Nanobody recognition of a bacterial TfoX N-terminal domain

The target, a bacterial TfoX N-terminal domain-containing protein: MAYSEDIATHIRQALAHLPDVEEKKMFGGLAFMVNNKMCMTANANRMMCRIDPALHEEALQREGCTTVVMKGREYRGYVYIHADSLKTPADFDYWVSLAVDFNEKIKDA

The starting binder, a 121-residue nanobody: QVQLQESGGGLVQAGGSLRLSCAASGRSISDLDMGWFRQAPGTEREFVAAIDADDGITYYADSVKGRFTISIDKAKNTVYLQMNSLKPEDTAVYYCAAYEAEDLENLKPYWGQGTQVTVSS

Here is the predicted structure of the unmutated complex.
């Protein structure tokens, strides 16, 4: 599989109460678009979250959290959380809350 | 701004092989995530295979693992899908797809026109 079904199922359940969620299959992952904006992805061994960039450094202090880097560029506000750090519902809930909160802040932007 | 042109489809007997090609223009495939989707009549487009042009990591749908191989030729700006041990269930229109690797906010796929693959038993 190109992404973890377990991670995808947890994200899907966590976002089920929101009215404007679209799942997009993509290479290496399943993207969850909320209010037509990137919110979270499920990947093979990790989850990506789009969070408030102001929280980026604080988020990196949690185990398993790394900055998204593409073509040598760091993307502030985008983090990967390794699956080994997503063992409990509370682990998921923390990250889901940050992603949803940020999405709510930018939904009309 | 990115144009994708597939070729190489056709009719083949079960157990046979085909190689699909997708030539990209307008952008270097080094800046793109490239891959293949397919769609059989009456179904949704489904993921087949992808390659990250930067690190070369490949991804495959479970239904094609071990039979299909995705590869790139950066000099020709082209991605390939080698399809071996074909089954009637592989019959579909195959679409080349590209995503801009750095567009995390919008996820805008570029699609080719598709090429028909028909596997007869």
């Amino acid at each position: 599989m190109a992404y973890s079904e377990d991670i995808a199922t947890h994200i899907r359940q966590a976002l089920a109460h929101l009215p404007d969620v679209e799942e997009k299959k993509m290479f290496g992952g399943l993207a969850f678009m909320v209010n037509n904006k990137m919110c979270m992805t499920a990947n093979a061994n990790r989850m990506m979250c789009r969070i408030d960039p102001a929280l980026h450094e604080e988020a990196l202090q949690r185990e398993g959290c790394t900055t998204v880097v593409m073509k040598g560029r760091e993307y502030r506000g985008y983090v990967y959380i390794h699956a080994d750090s997503l063992k409990t519902p509370a682990d998921f809930d923390y990250w889901v809350s940050l992603a949803v909160d940020f999405n709510e802040k930018i939904k009309d932007a | 701004q990115v144009q994708l042109q597939e070729s190489g489809g056709g009719l083949v007997q079960a157990g046979g092989s085909l190689r699909l090609s997708c030539a990209a223009s307008g952008r270097s495939i080094s800046d793109l995530d490239m891959g293949w989707f397919r769609q059989a009549p009456g179904t949704e487009r489904e993921f087949v295979a992808a390659i990250d042009a930067d690190d070369g990591i490949t991804y495959y749908a479970d239904s094609v693992k071990g039979r299909f191989t995705i590869s790139i030729d950066k000099a020709k700006n082209t991605v390939y899908l080698q399809m071996n041990s074909l089954k009637p269930e592989d019959t579909a229109v195959y679409y080349c797809a590209a995503y801009e690797a750095e567009d995390l906010e919008n996820l805008k796929p570029y699609w080719g026109q598709g090429t028909q693959v028909t596997v007869s038993s």

The site combines strands bearing the target's Lys24, Met26, Met33, Lys37, Met38, Arg50 and Tyr78 with loops bearing Phe27, Met70, Lys71 and Arg73, so hydrophobic side chains lie among positive charges. All structures and outcomes here are computed, and none comes from an assay. Numbering runs sequentially along each chain, without an antibody scheme. The starting nanobody has no reliably modelled binding position.

Provided D54S is present in CDR2, the binder's predicted hold on the target stays about the same. Neither Asp nor Ser gives a dependable complex, and the starting design is retained.

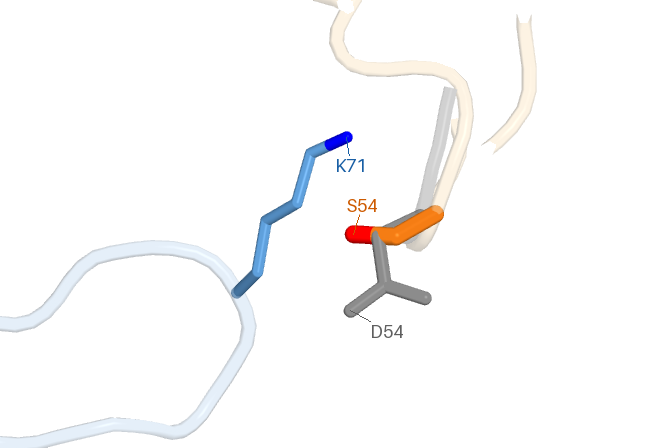
D54S near target Lys71, with the old binder laid onto the new pose, the old side chain gray, the new one orange and target residues blue. The close-ups each come from a single predicted structure, whose polar contacts are dashed; the description keeps to bonds found in a majority of the models.

G35L in CDR1 with L104I in CDR3 may render the binder less potent, by prediction, than the starting design. Neither has a settled placement, so contacts cannot explain the decline.

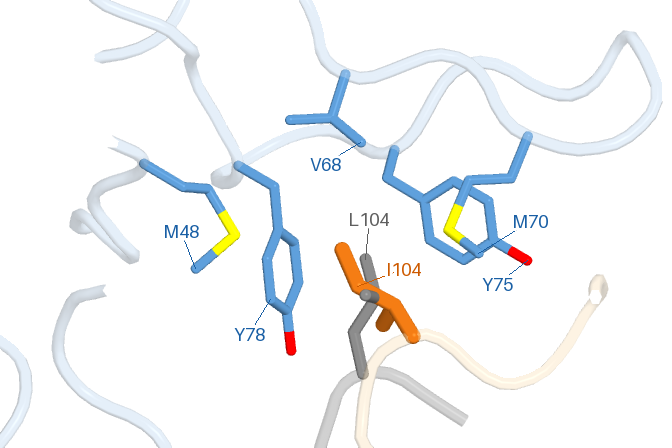
L104I with target Met48, Met70 and Tyr78.

Once M34N is made in CDR1, the binder is expected to grip about as tightly as before. The polar replacement leaves the complex undefined and is not kept.

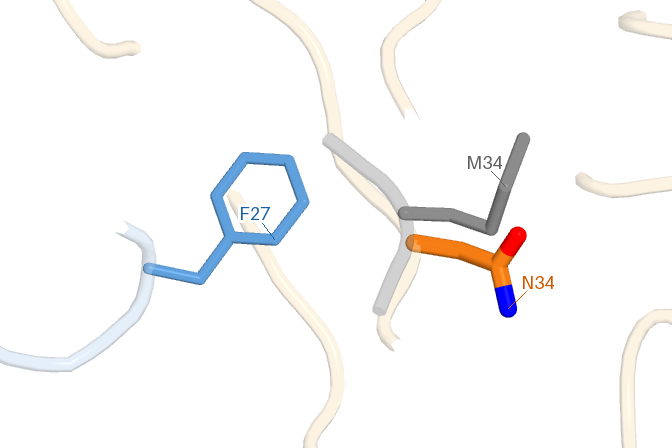
M34N with target Phe27.

E102D in CDR3 is predicted to be binding-neutral. It shortens an acid while keeping its charge, and no clear interface emerges.

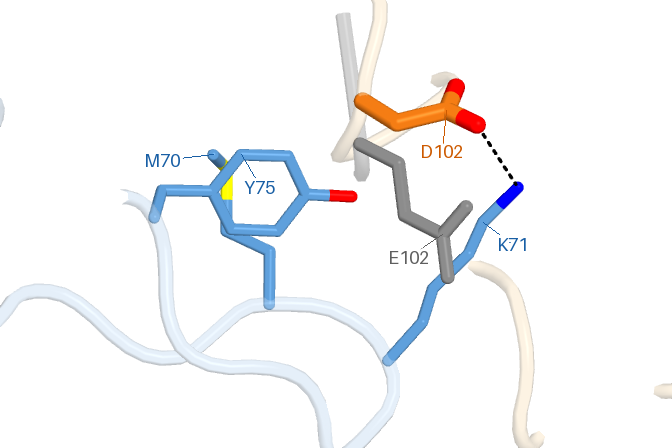
E102D with target Met70, Lys71 and Tyr75.

Engineered into the starting design, G35V, Y59W, Y99S and L104R loosen predicted binding. They span all three CDRs, and without a trustworthy complex none can be singled out.

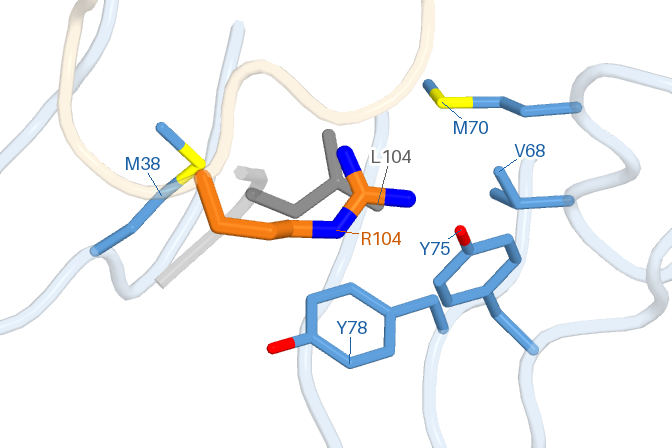
L104R with target Met38, Met70 and Tyr78.

With Y99E, E100D, A101S and E105D in CDR3, the binder is predicted to associate more readily, and a defined complex appears. Binder Glu99 lies against target Met26 and Phe27 and hydrogen-bonds to the Phe27 backbone. Asp100 forms a salt bridge with target Lys71, while Ser101 grazes Met70. Asp105 rests on target Lys37, hydrogen-bonds to the Met38 backbone and pairs with Arg50. Well-placed acids plausibly suit this basic surface, though the credit belongs to the group. This becomes the best design so far.

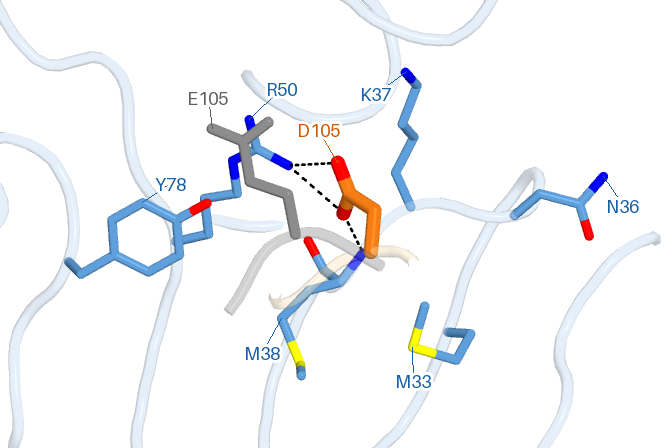
E105D with target Lys37, Met38 and Arg50.

Provided G35I and E102D are present, the predicted hold loosens. Binder Gly35 had brushed target Phe27, and Glu102 had brushed Lys71 and Tyr75, but the complex is now uncertain. Isoleucine may crowd Phe27, although the earlier neutrality of E102D, seen without a defined interface, does not clear that mutation.

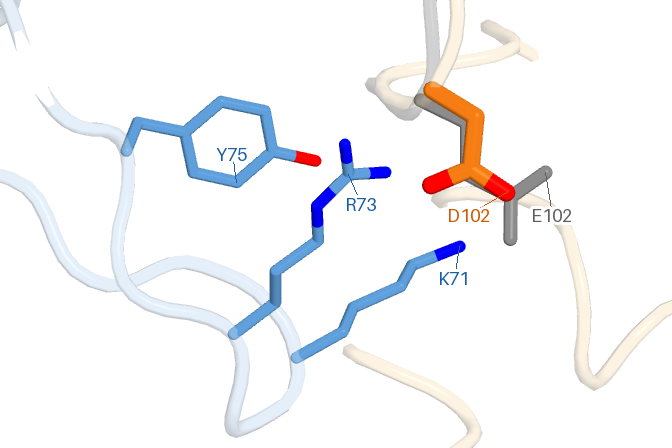
E102D with target Lys71, Arg73 and Tyr75.

P109E in CDR3 may render the binder more potent than the best design so far, according to the prediction. Pro109 had no steady partner, whereas Glu109 just reaches target Lys25. Meanwhile binder Asp100 loses its salt bridge to Lys71, and Leu107 its packing on Met38. The contacts hardly explain the gain, which may reflect added negative charge or a freer backbone. The mutation is carried forward.

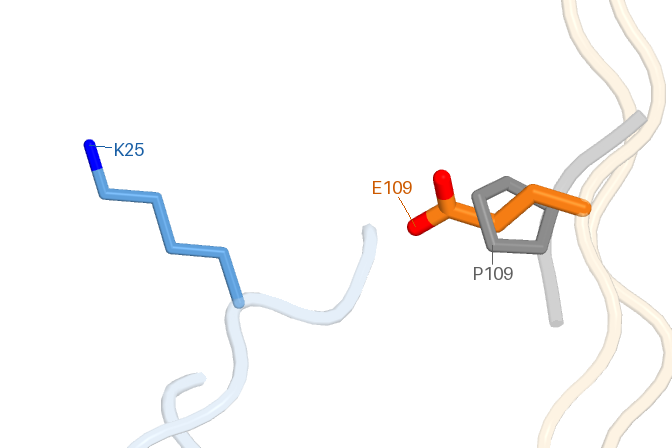
P109E with target Lys25.

Once D31E, G35I, E99Y and D105I are made, the binder is expected to grip far more loosely. Its placement becomes unreliable, including the contact of binder Asp31 in CDR1 with target Lys71. Isoleucine cannot reproduce the salt bridge of Asp105, and Tyr99 removes another anchoring acid. These are likely causes, but neither is isolated.

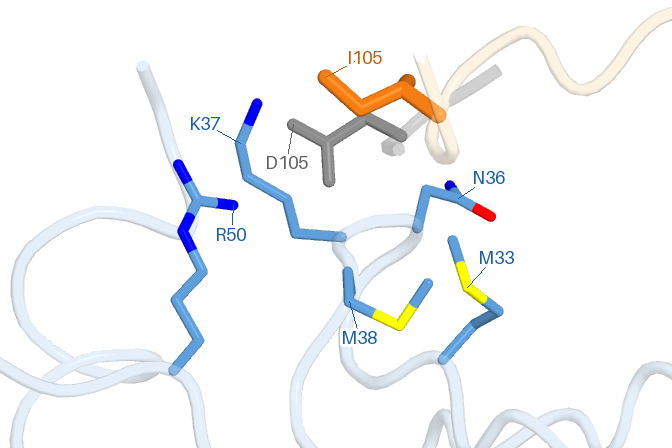
D105I near target Lys37, Met38 and Arg50, with the variant laid onto the earlier design's pose.

The combination of D31M, A50L, D54Q and L104W is a large predicted loss for binding, and leaves no dependable complex. Previously, binder Ala50 in CDR2 sat against target Phe27, and Leu104 against Met38, Met70 and Tyr78. Asp31 and Asp54 both met target Lys71, with Asp54 bonding to its backbone. Larger side chains may overfill the hydrophobic contacts, and two negative charges also disappear.

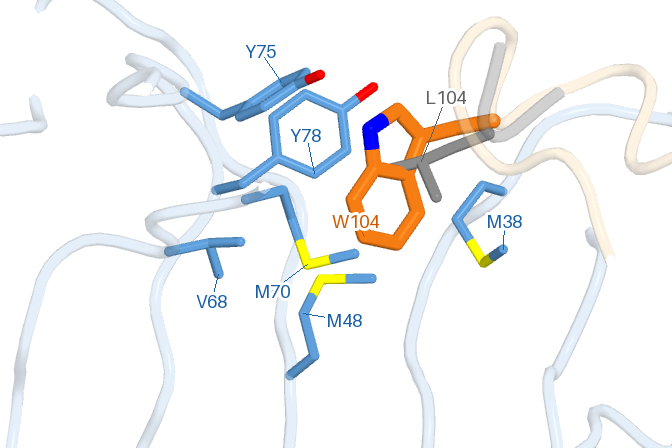
L104W with target Met38, Met48, Met70 and Tyr78.

Engineered into the best design so far, D100N loosens predicted binding. Binder Asp100 only skimmed target Lys71, but Asn100 has no steady contact, and neighbouring Glu99 loses its hydrogen bond to the Phe27 backbone. Since the amide is nearly the same size as the acid, the charge probably matters, perhaps by helping to position the loop.

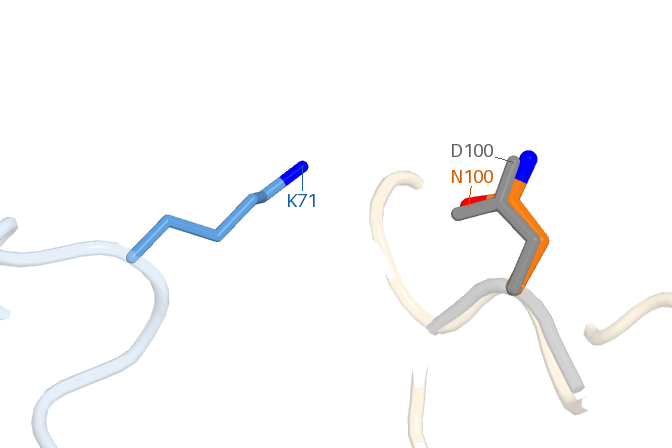
D100N with target Lys71.

With E99K, S101A, D105E and L107Y, the binder is predicted to associate far less readily. No reliable complex remains. The mutations disturb both acidic anchors, along with the contacts of binder Ser101 to target Met70 and Leu107 to Met26, so several causes are possible.

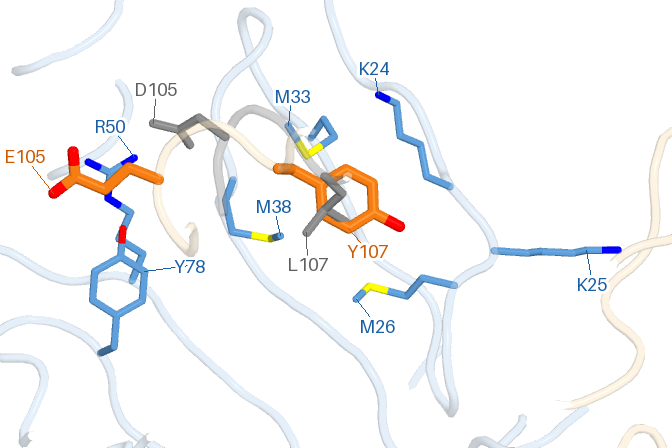
D105E and L107Y with target Met26, Met38 and Arg50.

Provided G35Y, A50M, A98L and D105E are present, the predicted hold loosens, and the binder shifts. Its Tyr35 packs on target Phe27 and Gly28 and bonds to the Gly28 backbone. Met50 leaves Phe27 and only grazes Ala2, while Leu98 touches Phe27 as lightly as alanine did. Glu105 keeps the Arg50 salt bridge but trades the Met38 backbone bond for one to Tyr78. Elsewhere, binder Asp100 and Ser101 gain bonds to Lys71, while Asp54 loses its own and Tyr59 leaves Ala2. New contacts evidently need not compensate for a displaced fit.

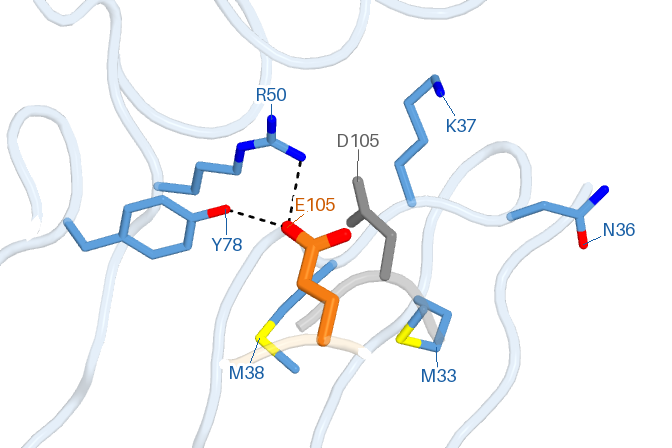
D105E with target Met38, Arg50 and Tyr78.

E99K with S101A may render the binder far less potent, by prediction, and its placement is again uncertain. Binder Ser101 had only a marginal contact with target Met70, so the charge reversal is the likelier cause. Lysine cannot accept a backbone hydrogen bond from target Phe27, and brings positive charge toward a basic surface. The two mutations are not separated, however.

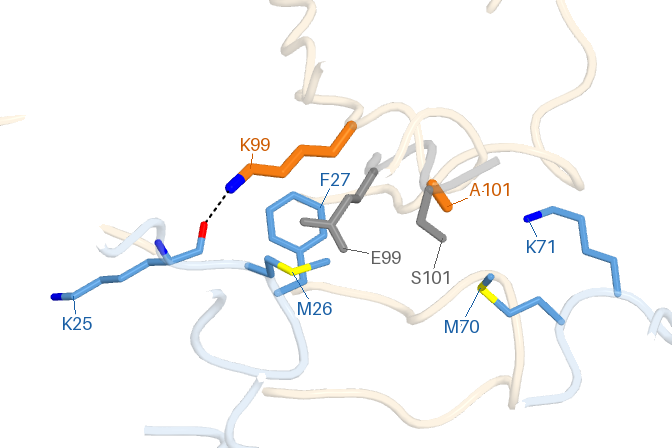
E99K and S101A with target Met26, Phe27 and Met70.

Once L107W is made in CDR3, the binder is expected to grip more tightly than the best design so far. Leucine packed only on target Met26, whereas tryptophan spreads across Lys24, Met26, Ala31, Met33 and Met38. Flexible methionines mould well to an aromatic face, and the broad indole probably buries surface that leucine left exposed. Trp107 is kept.

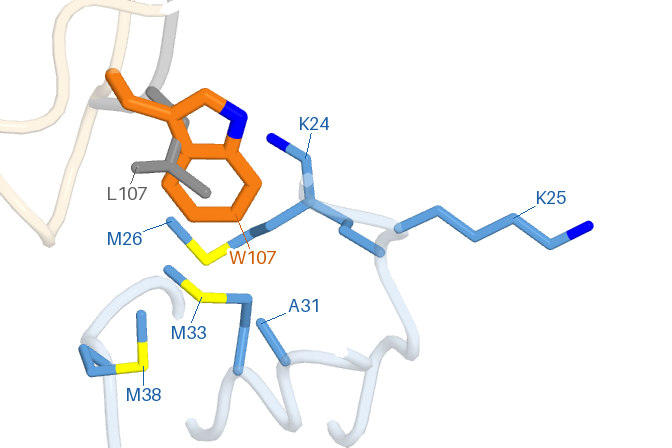
L107W with target Lys24, Met26, Ala31, Met33 and Met38.

L32Y in CDR1 together with D54S is a predicted gain for binding. Binder position 32 has no steady target contact before or after, and Ser54 gives up the packing of Asp54 on target Met70 and Lys71 and its bond to the Lys71 backbone. The contacts do not account for this improvement. Both mutations are carried forward.

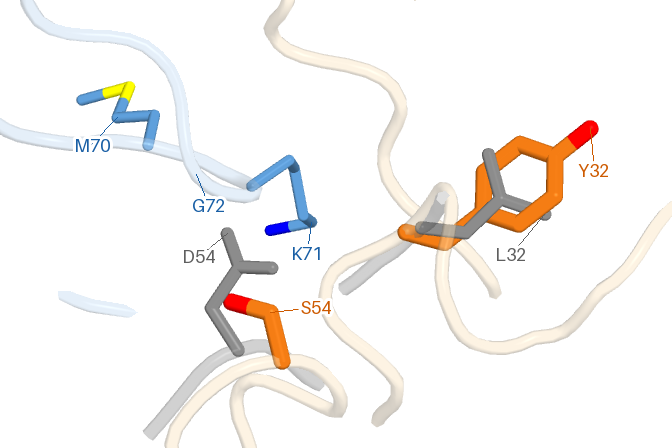
D54S and L32Y with target Met70, Lys71 and Gly72.

Engineered into this design, W107M loosens predicted binding. Binder Met107 still reaches target Met26 and Met38 but no longer covers Lys24, Ala31 or Met33. As with leucine, a hydrophobic side chain without the breadth of the indole seems to leave the patch underfilled.

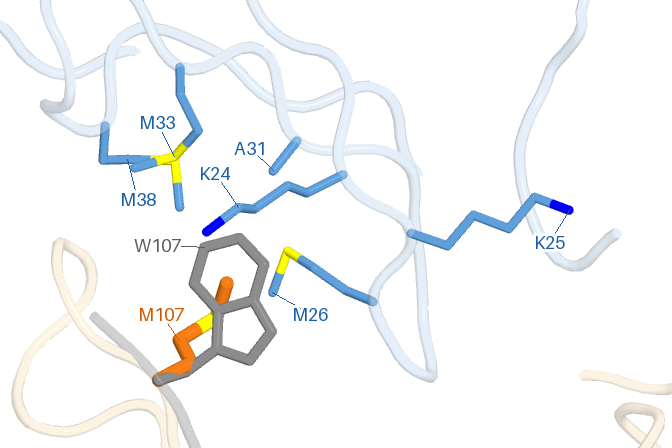
W107M with target Lys24, Met26, Met33 and Met38.

With D105E alone, the binder is predicted to associate far less readily than the best design so far. Its Glu105 retains the packing on target Lys37 and the Arg50 salt bridge, but the Met38 backbone hydrogen bond disappears, and binder Trp107 loses contact with Met38. The charge is unchanged, so the extra methylene probably spoils a geometry in which aspartate serves both partners.

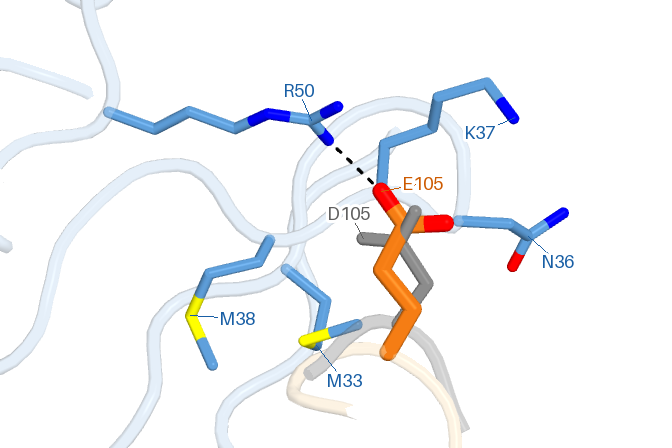
D105E with target Lys37, Met38 and Arg50.

The best design overall carries L32Y, D54S, Y99E, E100D, A101S, E105D, L107W and P109E. It is predicted to bind far better than the start, with a moderately confident interface.

Its sequence: QVQLQESGGGLVQAGGSLRLSCAASGRSISDYDMGWFRQAPGTEREFVAAIDASDGITYYADSVKGRFTISIDKAKNTVYLQMNSLKPEDTAVYYCAAEDSEDLDNWKEYWGQGTQVTVSS

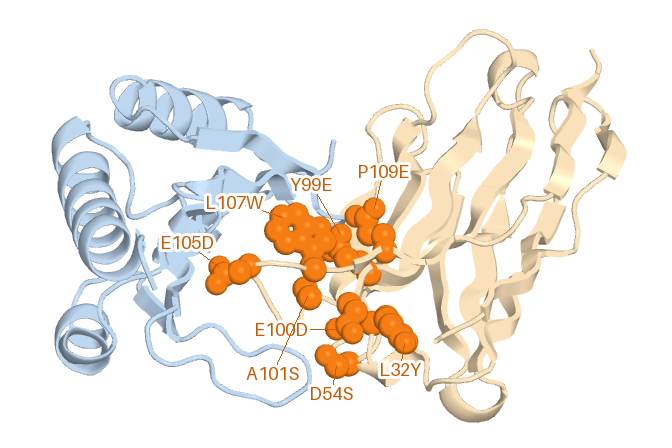
The final complex, with the target pale blue, the binder pale orange and side chains that differ from the start as orange spheres.

The predictions favor a binder whose CDR3 combines precisely placed acids with hydrophobic cover. Single mutations give the clearest support to a short Asp105 linking target Arg50 and the Met38 backbone, a broad Trp107 over the methionine patch, a charged Asp100, and Glu109, which finally rests on target Phe27. Binder Glu99 bonds to the Phe27 backbone, Glu102 pairs with Arg73, and Leu104 fits against Met38, Met48, Met70 and Tyr78. The binder's Phe37, Ala50 and Ala97 also surround target Phe27, while its Phe47 and Tyr59 meet the target's N-terminus.

The predictions disfavor lengthening Asp105, neutralizing Asp100 or shrinking Trp107. Lysine at 99, larger residues at 35 and 50, and replacements for Leu104 also fare poorly, though only in combinations, so those cautions are less certain.